# Nanobody replacements against a Paenibacillus phosphopantetheine-binding protein

Target, a phosphopantetheine-binding protein from Paenibacillus: MNRDQCKQQLLEVMRTKLNLHHIERLEEKMHLQEELRIDSVTLIQLLVYIELEMGYEVPDEDIEPSTFKTVEGLIDFIATLERNDLHQVSVQSNTEDKQ

Starting nanobody (VHH), numbered sequentially along the chain: QVQLVESGGGLVQAGGSLRLSCAASGSIFSIHTMGWYRQAPGKERELVAAIMIGIGTGYADSVKGRFTISRDNAKNTVYLQMNSLKPEDTAVYYCNFLVRLPDDPSGRRYYYWGKGTPVTVSS

Here is the predicted structure of the unmutated complex.
Amino acid sequence: MNRDQCKQQLLEVMRTKLNLHHIERLEEKMHLQEELRIDSVTLIQLLVYIELEMGYEVPDEDIEPSTFKTVEGLIDFIATLERNDLHQVSVQSNTEDKQ
Amino acid sequence: QVQLVESGGGLVQAGGSLRLSCAASGSIFSIHTMGWYRQAPGKERELVAAIMIGIGTGYADSVKGRFTISRDNAKNTVYLQMNSLKPEDTAVYYCNFLVRLPDDPSGRRYYYWGKGTPVTVSS
């Protein structure tokens, strides 16, 4: 996936899954917290959706905090991830599926 | 089969505290994310706190400084300590785990949801 496609997919997730309607476009120099106003739980939720909606495997090892300061850093991080073509979420519960 | 069981909900006066627990049972290969969501009547379900292994913890701004998420790795359990409760915290609270299963060679991750535990904060 090229950087423009990654940016477009990120924007779609941010707007539609995270309800960040104040974000109209992404530029790589933008800061996630200071400019896009992404709080810490929203960043966690974004990483979950990068895995579940965009099909990447987010590792369970320690990750440098600077990775998540800018859109550029986030795209660079995604570029290191393996792709899982299955693109799916399985829900086992008597509760509603948010997928 | 993985099952999640919440406990610790109930009725509490404003300014009070509650501690929610959510224990996972069944065969789990690894846990990637643990979280607490809430849904008030007539509102959408919202994520209030989460732990992502390798990344850390996060909080919604509405609960930051009042709620604390923690875990006990040995028991596959996540907790939500809720302090300085307000009537707007009234909701059904759900826990959620994102896990890998031991007999799934695809490495696919699965969400499991609890049934929810009601919390009522009276004025």
């Amino acid at each position: 996936m090229n950087r423009d496609q990654c940016k477009q997919q990120l924007l779609e997730v941010m707007r539609t899954k995270l309800n960040l309607h104040h974000i109209e476009r992404l530029e790589e120099k933008m800061h996630l917290q200071e400019e896009l106003r992404i709080d810490s739980v929203t960043l966690i939720q974004l990483l979950v959706y990068i895995e579940l909606e965009m099909g990447y495997e987010v590792p369970d090892e320690d990750i440098e905090p600077s990775t998540f300061k800018t859109v550029e850093g986030l795209i660079d991080f995604i570029a290191t991830l393996e792709r899982n073509d299955l693109h799916q979420v399985s829900v086992q519960s008597n509760t509603e599926d948010k997928q | 089969q993985v099952q999640l069981v919440e406990s610790g909900g109930g009725l509490v006066q404003a300014g009070g505290s509650l501690r929610l627990s959510c224990a996972a049972s069944g065969s789990i290969f690894s846990i990637h994310t643990m979280g607490w969501y809430r849904q008030a009547p007539g509102k959408e379900r919202e994520l209030v706190a989460a732990i992502m292994i390798g990344i850390g913890t996060g909080y919604a701004d509405s609960v930051k400084g009042r709620f604390t998420i923690s875990r006990d790795n040995a028991k596959n359990t996540v907790y939500l300590q809720m302090n300085s409760l307000k009537p707007e915290d009234t909701a059904v609270y759900y826990c959620n785990f994102l896990v890998r299963l031991p007999d799934d060679p695809s490495g696919r991750r699965y969400y499991y949801w609890g049934k929810g535990t009601p919390v009522t904060v009276s004025s």

All structures and outcomes described here came from computational prediction, and none from experiment.

## Step 1: p.Met52Pro

Nanobody Met52, in CDR2, lay against target Ile44, Leu47 and Val58. With proline there, predicted affinity fell, and the starting sequence remained the working design. The variant could not be placed reliably on the target. Proline probably lacked the reach to cover this hydrophobic patch, and may also have distorted the backbone.

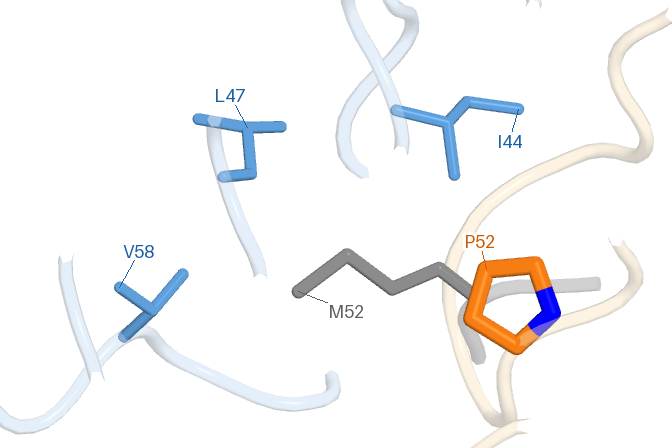
Close-up of p.Met52Pro, with the old side chain gray, the new one orange, and target Ile44, Leu47 and Val58 blue. The close-ups each come from a single predicted structure, whose polar contacts are dashed; the discussion ignores those that don't recur across predictions.

## Step 2: p.Gly54Pro

Gly54 in CDR2 formed a backbone-to-backbone hydrogen bond with target Ile63. The proline variant scored about level with the working design and was not kept. Proline, which has no amide hydrogen to donate, lost that bond but rested against target Asp60. The new contact may have offset the loss.

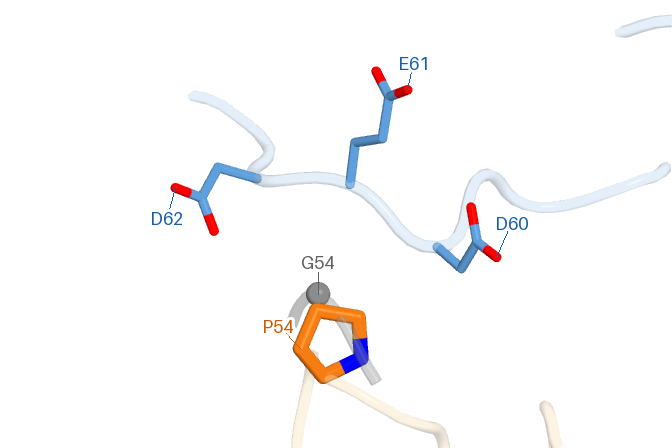
Position 54 in p.Gly54Pro, with target Asp60, Glu61 and Asp62.

## Step 3: p.Ile53Thr

Ile53 in CDR2 leaned on target Asp60. Threonine raised the predicted affinity, and this variant became the working design. Thr53 still touched Asp60, but the pose shifted and nanobody Gly54 gained a backbone hydrogen bond with that residue. A polar side chain plausibly suited the acidic loop better than a purely hydrophobic one.

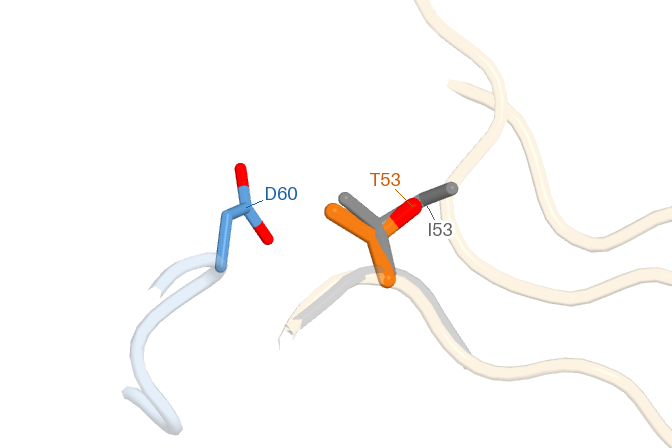
The p.Ile53Thr replacement beside target Asp60.

## Step 4: p.Gly54Tyr

Nanobody Gly54 now bonded to the backbones of target Asp60 and Ile63. Tyrosine scored below the working design and was discarded. No dependable binding pose emerged. A large aromatic ring was probably hard to accommodate where the two backbones came so close.

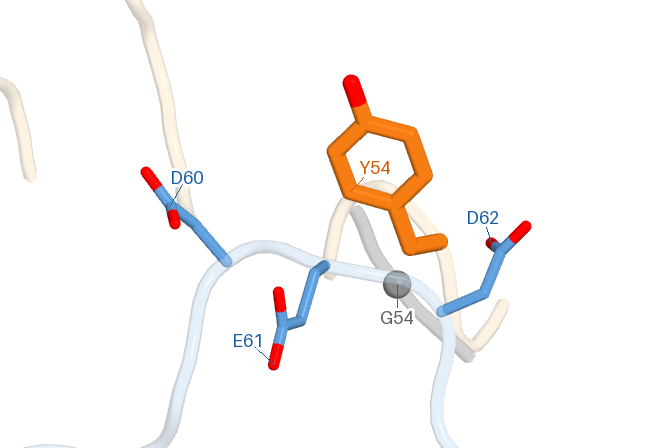
Close-up of p.Gly54Tyr with target Asp60, Glu61 and Asp62.

## Step 5: p.Tyr59Met

Tyr59 in CDR2 hydrogen-bonded to target Ser40 through its backbone. Predicted affinity held steady with methionine, and tyrosine stayed. Met59 made the same bond, although nanobody Met52 lost a contact with target Val48. A bond made by the main chain apparently did not need the aromatic ring.

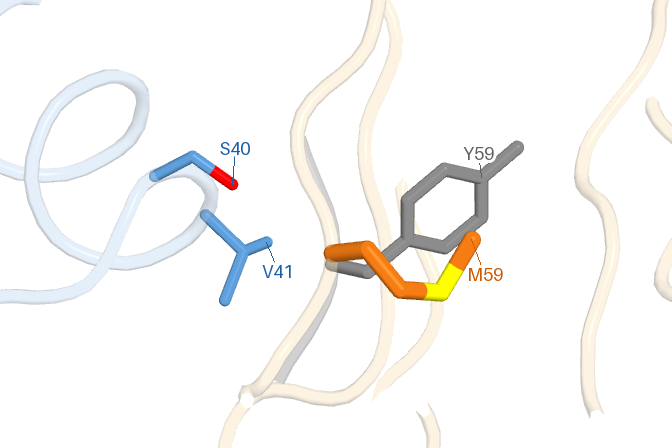
The p.Tyr59Met replacement near target Ser40 and Val41.

## Step 6: p.Thr53Lys

Nanobody Thr53 rested against target Asp60. The lysine variant scored much the same, so threonine was retained. Lys53 touched Asp60 without forming a salt bridge, while nanobody Met52 lost target Val48 and nanobody Gly54 lost its bond to Asp60. Either polar residue seemed acceptable, and that backbone bond was probably not the whole explanation for step 3.

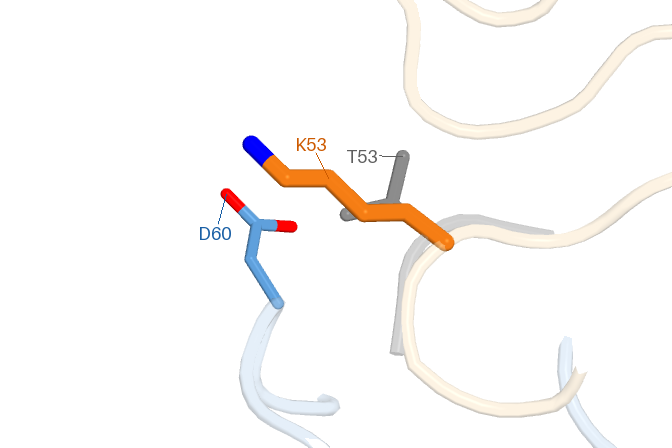
Position 53 in p.Thr53Lys, with target Asp60.

## Step 7: p.Gly107Asp

Gly107 in CDR3 had no consistent contact with the target. Aspartate left predicted affinity essentially unchanged and was not adopted. It made no lasting contact either. Elsewhere, nanobody Arg100 gained a salt bridge with target Glu57, while hydrogen bonds disappeared from nanobody His32 and Gly54 to target Asp60, and from nanobody Asp61 to target Asp39. These changes may have roughly cancelled.

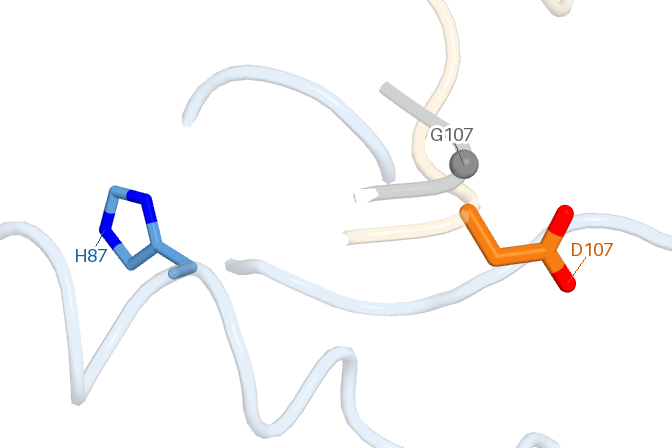
Close-up of p.Gly107Asp with target His87.

## Step 8: p.Thr57Ile

Thr57 in CDR2 only grazed target Ile44. Isoleucine scored on a par with it, and the working design stood. The more hydrophobic side chain still just brushed Ile44, so it probably buried little extra surface. A new contact between nanobody Trp113 and target Glu96 brought no evident benefit.

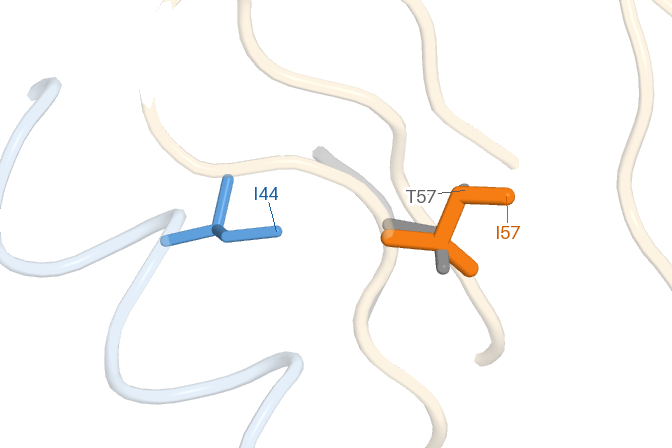
The p.Thr57Ile replacement beside target Ile44.

## Step 9: p.Tyr59Phe

Nanobody Tyr59 held target Ser40 by a backbone hydrogen bond. Phenylalanine made no appreciable difference to predicted affinity and was set aside. That bond survived, though target Asp60 lost its backbone bond with nanobody Gly54 and a salt bridge with nanobody Arg100. Like methionine, phenylalanine suggested that the tyrosine hydroxyl contributed little.

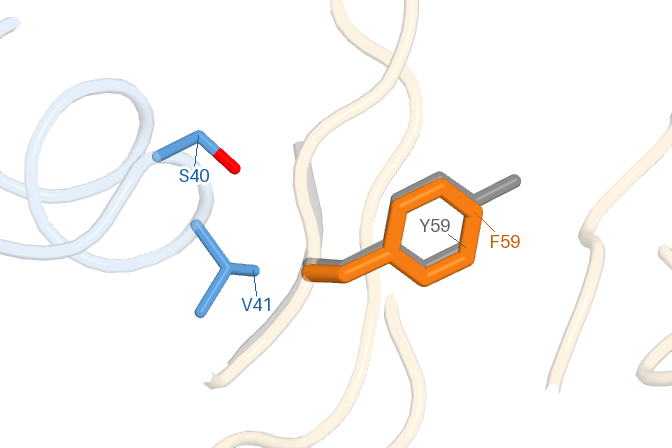
Position 59 in p.Tyr59Phe, with target Ser40 and Val41.

## Step 10: p.Leu98Pro

Leu98 in CDR3 sat against target Val48. The proline variant scored below the working design and was dropped. Pro98 only skimmed target Glu51, and the pose moved. In the nanobody framework, Leu47 traded target Val41 for Val48, and Tyr37 traded target Gln45 for Leu52. Nanobody His32 came against target Asp60, while nanobody Ala50 left target Ile44. Proline likely removed useful hydrophobic cover and altered the base of CDR3.

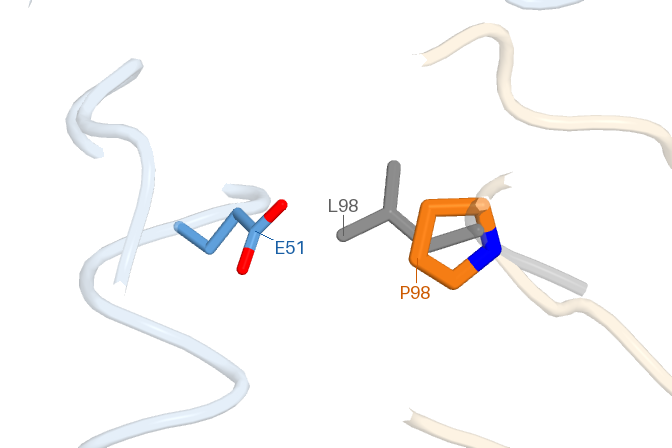
Close-up of p.Leu98Pro and target Glu51, with the old binder laid onto the new pose.

## Step 11: p.Tyr111Asn

Tyr111 in CDR3 hydrogen-bonded to target Gln45 and touched target Val48, Leu52 and Val91. Predicted affinity dropped with asparagine, so tyrosine remained. The modelled complex had no trustworthy arrangement. A short polar side chain presumably could not replace the ring against those hydrophobic residues.

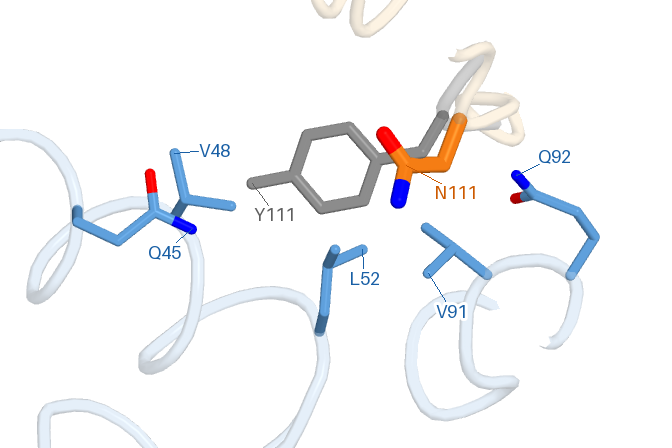
The p.Tyr111Asn variant laid onto the earlier design's pose, with target Gln45, Val48, Leu52, Val91 and Gln92.

## Step 12: p.Gly54Asp

Nanobody Gly54 was paired with the backbones of target Asp60 and Ile63. Aspartate lowered the predicted affinity and was rejected. Both bonds vanished, and its carboxylate sat near target Glu61. Nanobody Ala50, Met52 and Thr53 also lost target Ile44, Val48 and Asp60, respectively. Charge repulsion probably added to the difficulty of fitting a projecting side chain here.

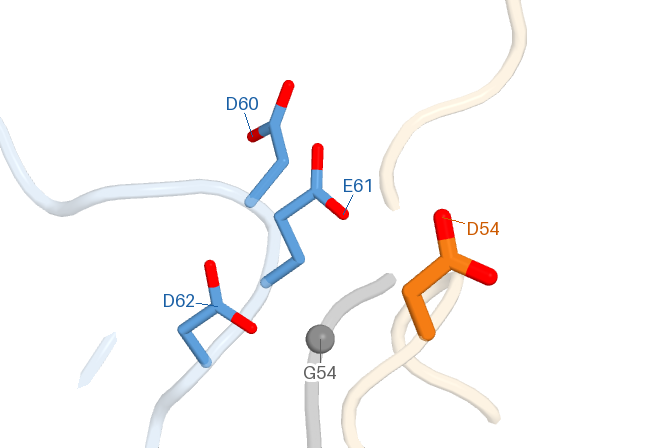
The p.Gly54Asp replacement beside target Asp60, Glu61 and Asp62.

## Step 13: p.His32Lys

His32 in CDR1 hydrogen-bonded to target Asp60. With lysine, predicted affinity rose sharply, and the variant became the working design, retaining Thr53. Lys32 formed a salt bridge with Asp60, lay against target Val58, and hydrogen-bonded to the backbones of target Val58 and Pro59. Its long, positively charged side chain seemed well matched to this loop's carboxylate and carbonyls.

Elsewhere, nanobody Tyr59 gained a backbone bond with target Val41, and nanobody Arg100 a salt bridge with target Glu57. Nanobody Tyr37, Met52 and Gly54 gave up their links to target Gln45, Val48 and Asp60, respectively.

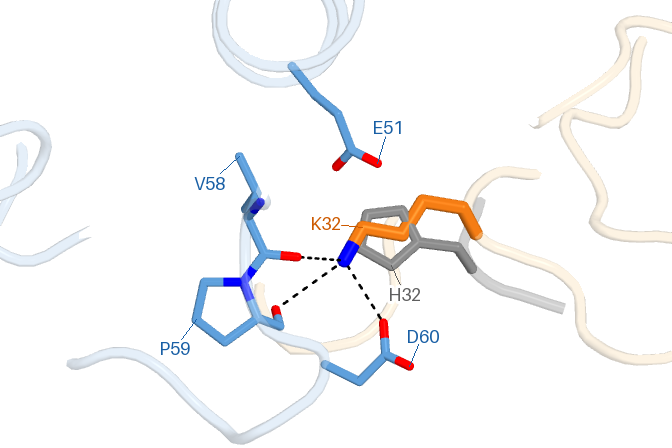
Close-up of p.His32Lys with target Glu51, Val58, Pro59 and Asp60.

## Step 14: p.Thr57Ile

In the design carrying Lys32, nanobody Thr57 still had only a glancing contact with target Ile44. This time isoleucine scored below the working design, and threonine stayed. Ile57 remained marginal to Ile44. Nanobody Met52 and Tyr111 gained target Val48, but nanobody Tyr59 lost its backbone bond with target Val41. That bond was absent from the working design at step 8, which might explain why the same replacement had been neutral then.

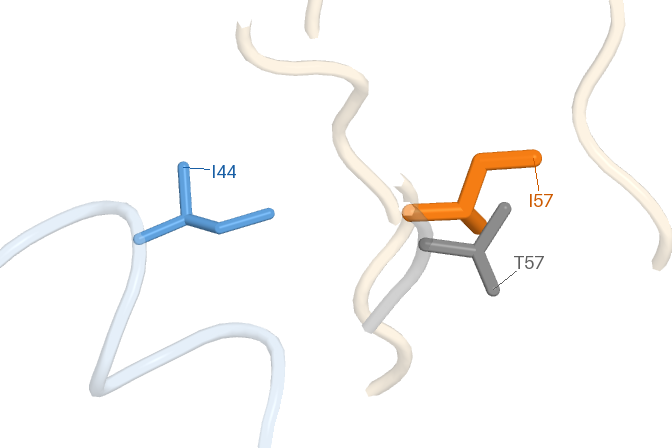
Position 57 in p.Thr57Ile, with target Ile44.

## Step 15: p.Arg109Ser

Arg109 in CDR3 lay against target Glu51 and formed a salt bridge with it. Predicted affinity fell steeply with serine, which was not carried forward. Ser109 managed only a hydrogen bond to Glu51, and the bond between nanobody Tyr59 and target Val41 was lost. New contacts from nanobody Thr33, Glu44 and Leu98 to target Val48, Asn19 and Leu52, respectively, did not compensate. Arginine's charge and reach probably both mattered.

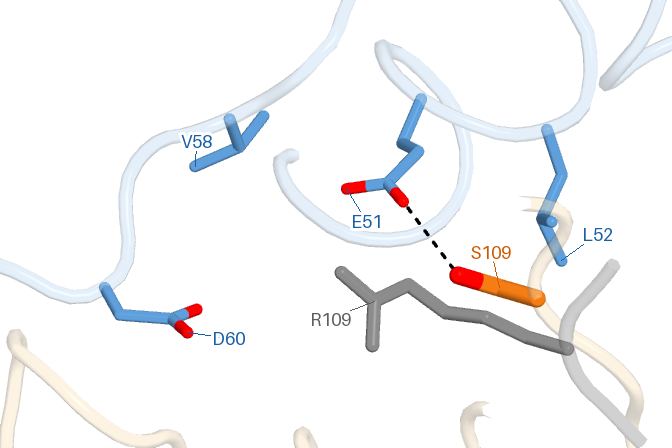
The p.Arg109Ser replacement with target Glu51, Leu52, Val58 and Asp60.

## Step 16: p.Tyr111Asp

Nanobody Tyr111 now rested on target Leu52. The aspartate variant scored below the working design and was not retained. Asp111 only brushed target Val91, Gln92 and Ser93. Nanobody Arg108 gained target Val89, while nanobody Lys32 no longer lay against target Val58. As with asparagine, a small polar residue seemed a poor substitute for the ring.

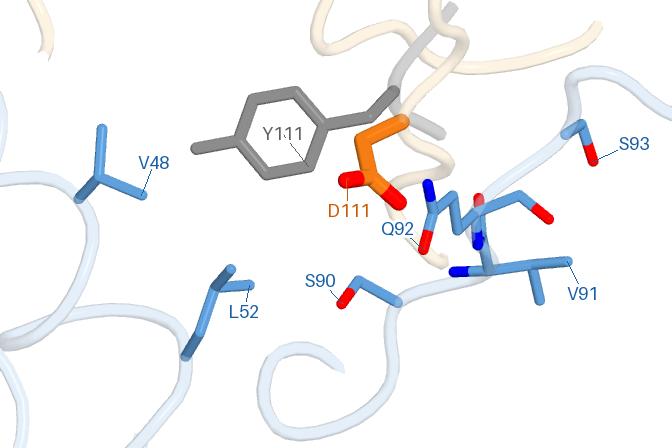
Close-up of p.Tyr111Asp with target Val48, Leu52 and Ser90 through Ser93.

## Step 17: p.Gly54Gln

Nanobody Gly54 retained its backbone bond with target Ile63. Glutamine brought a large fall in predicted affinity, so glycine stayed. Gln54 touched target Asp60 in place of that bond, and the pose shifted. Nanobody Lys32, Thr53 and Tyr59 lost contacts with target Val58, Asp60 and Val41, respectively. Since proline had given up the Ile63 bond without penalty in the starting design, the likelier problem was a side chain projecting into a tight space.

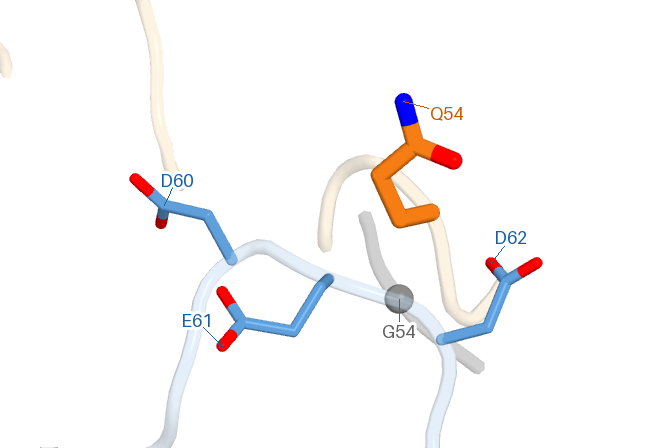
Position 54 in p.Gly54Gln, with target Asp60, Glu61 and Asp62.

## Step 18: p.Gly58Ala

Gly58 in CDR2 lightly contacted target Ser40, Val41 and Ile44. Alanine scored far below the working design and was discarded. The prediction did not settle on a credible complex. Even a methyl group may have crowded the target helix, or the nanobody may have needed a backbone shape that favors glycine.

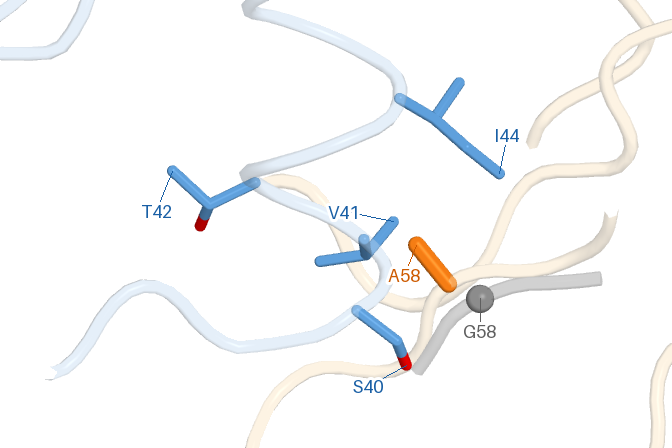
The p.Gly58Ala variant laid onto the earlier design's pose, with target Ser40, Val41, Thr42 and Ile44.

## Step 19: p.Thr33Val

Thr33 in CDR1 made faint contact with target Ile44 and Val48. Valine increased the predicted affinity and joined the working design. Val33 only grazed Val48, while nanobody Arg109 gained a salt bridge with target Glu57. Exchanging a hydroxyl for a methyl may have suited the hydrophobic surroundings, but the residue's own contacts did not explain the gain.

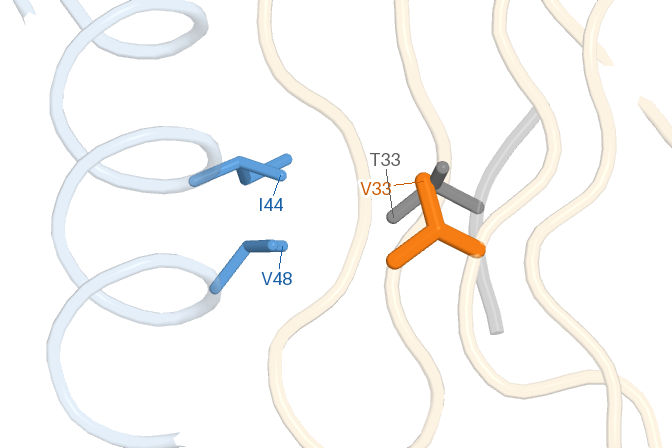
The p.Thr33Val replacement near target Ile44 and Val48.

## The final design

The best design combined p.Ile53Thr, p.His32Lys and p.Thr33Val. It scored far above the starting nanobody, and its interface was predicted with confidence.

Final sequence: QVQLVESGGGLVQAGGSLRLSCAASGSIFSIKVMGWYRQAPGKERELVAAIMTGIGTGYADSVKGRFTISRDNAKNTVYLQMNSLKPEDTAVYYCNFLVRLPDDPSGRRYYYWGKGTPVTVSS

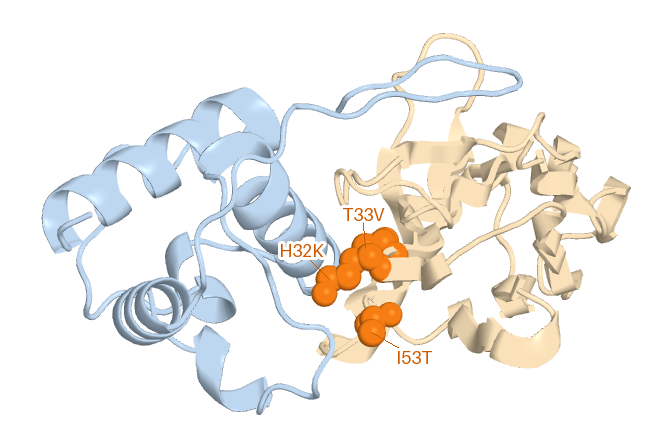
The whole final complex, with the target pale blue, the binder pale orange, and side chains that differ from the start as orange spheres.

## What the predictions favored for this target

The predictions favored long, positive side chains facing the target's acidic residues. Nanobody Lys32 engaged target Asp60 and the neighboring backbone, Arg109 paired with target Glu51 and Glu57, and Arg100 also reached Glu57. Placement mattered: lysine at nanobody position 53 did no better than threonine, which had itself outscored isoleucine.

The target's helical surface of Val41, Ile44, Leu47, Val48 and Phe68 was met by hydrophobic nanobody residues: Leu47, Ala50, Met52, Ile55 and Leu98, with Val33 at the edge. Of these, Leu47, Ala50 and Ile55 were never varied. Tyrosine was preferred to small polar residues at nanobody position 111, although it was not among the final design's main contacts.

Close backbone approaches favored glycine at nanobody position 58 and a compact residue at 54, where glycine bonded to target Ile63 and only proline was tolerated in its place. Nanobody position 59 bound through its backbone and accepted methionine or phenylalanine.

The changes to avoid, by these predictions, were proline at nanobody positions 52 and 98, projecting or acidic side chains at 54, even alanine at 58, isoleucine at 57 alongside Lys32, and the loss of the long, charged side chain at 109.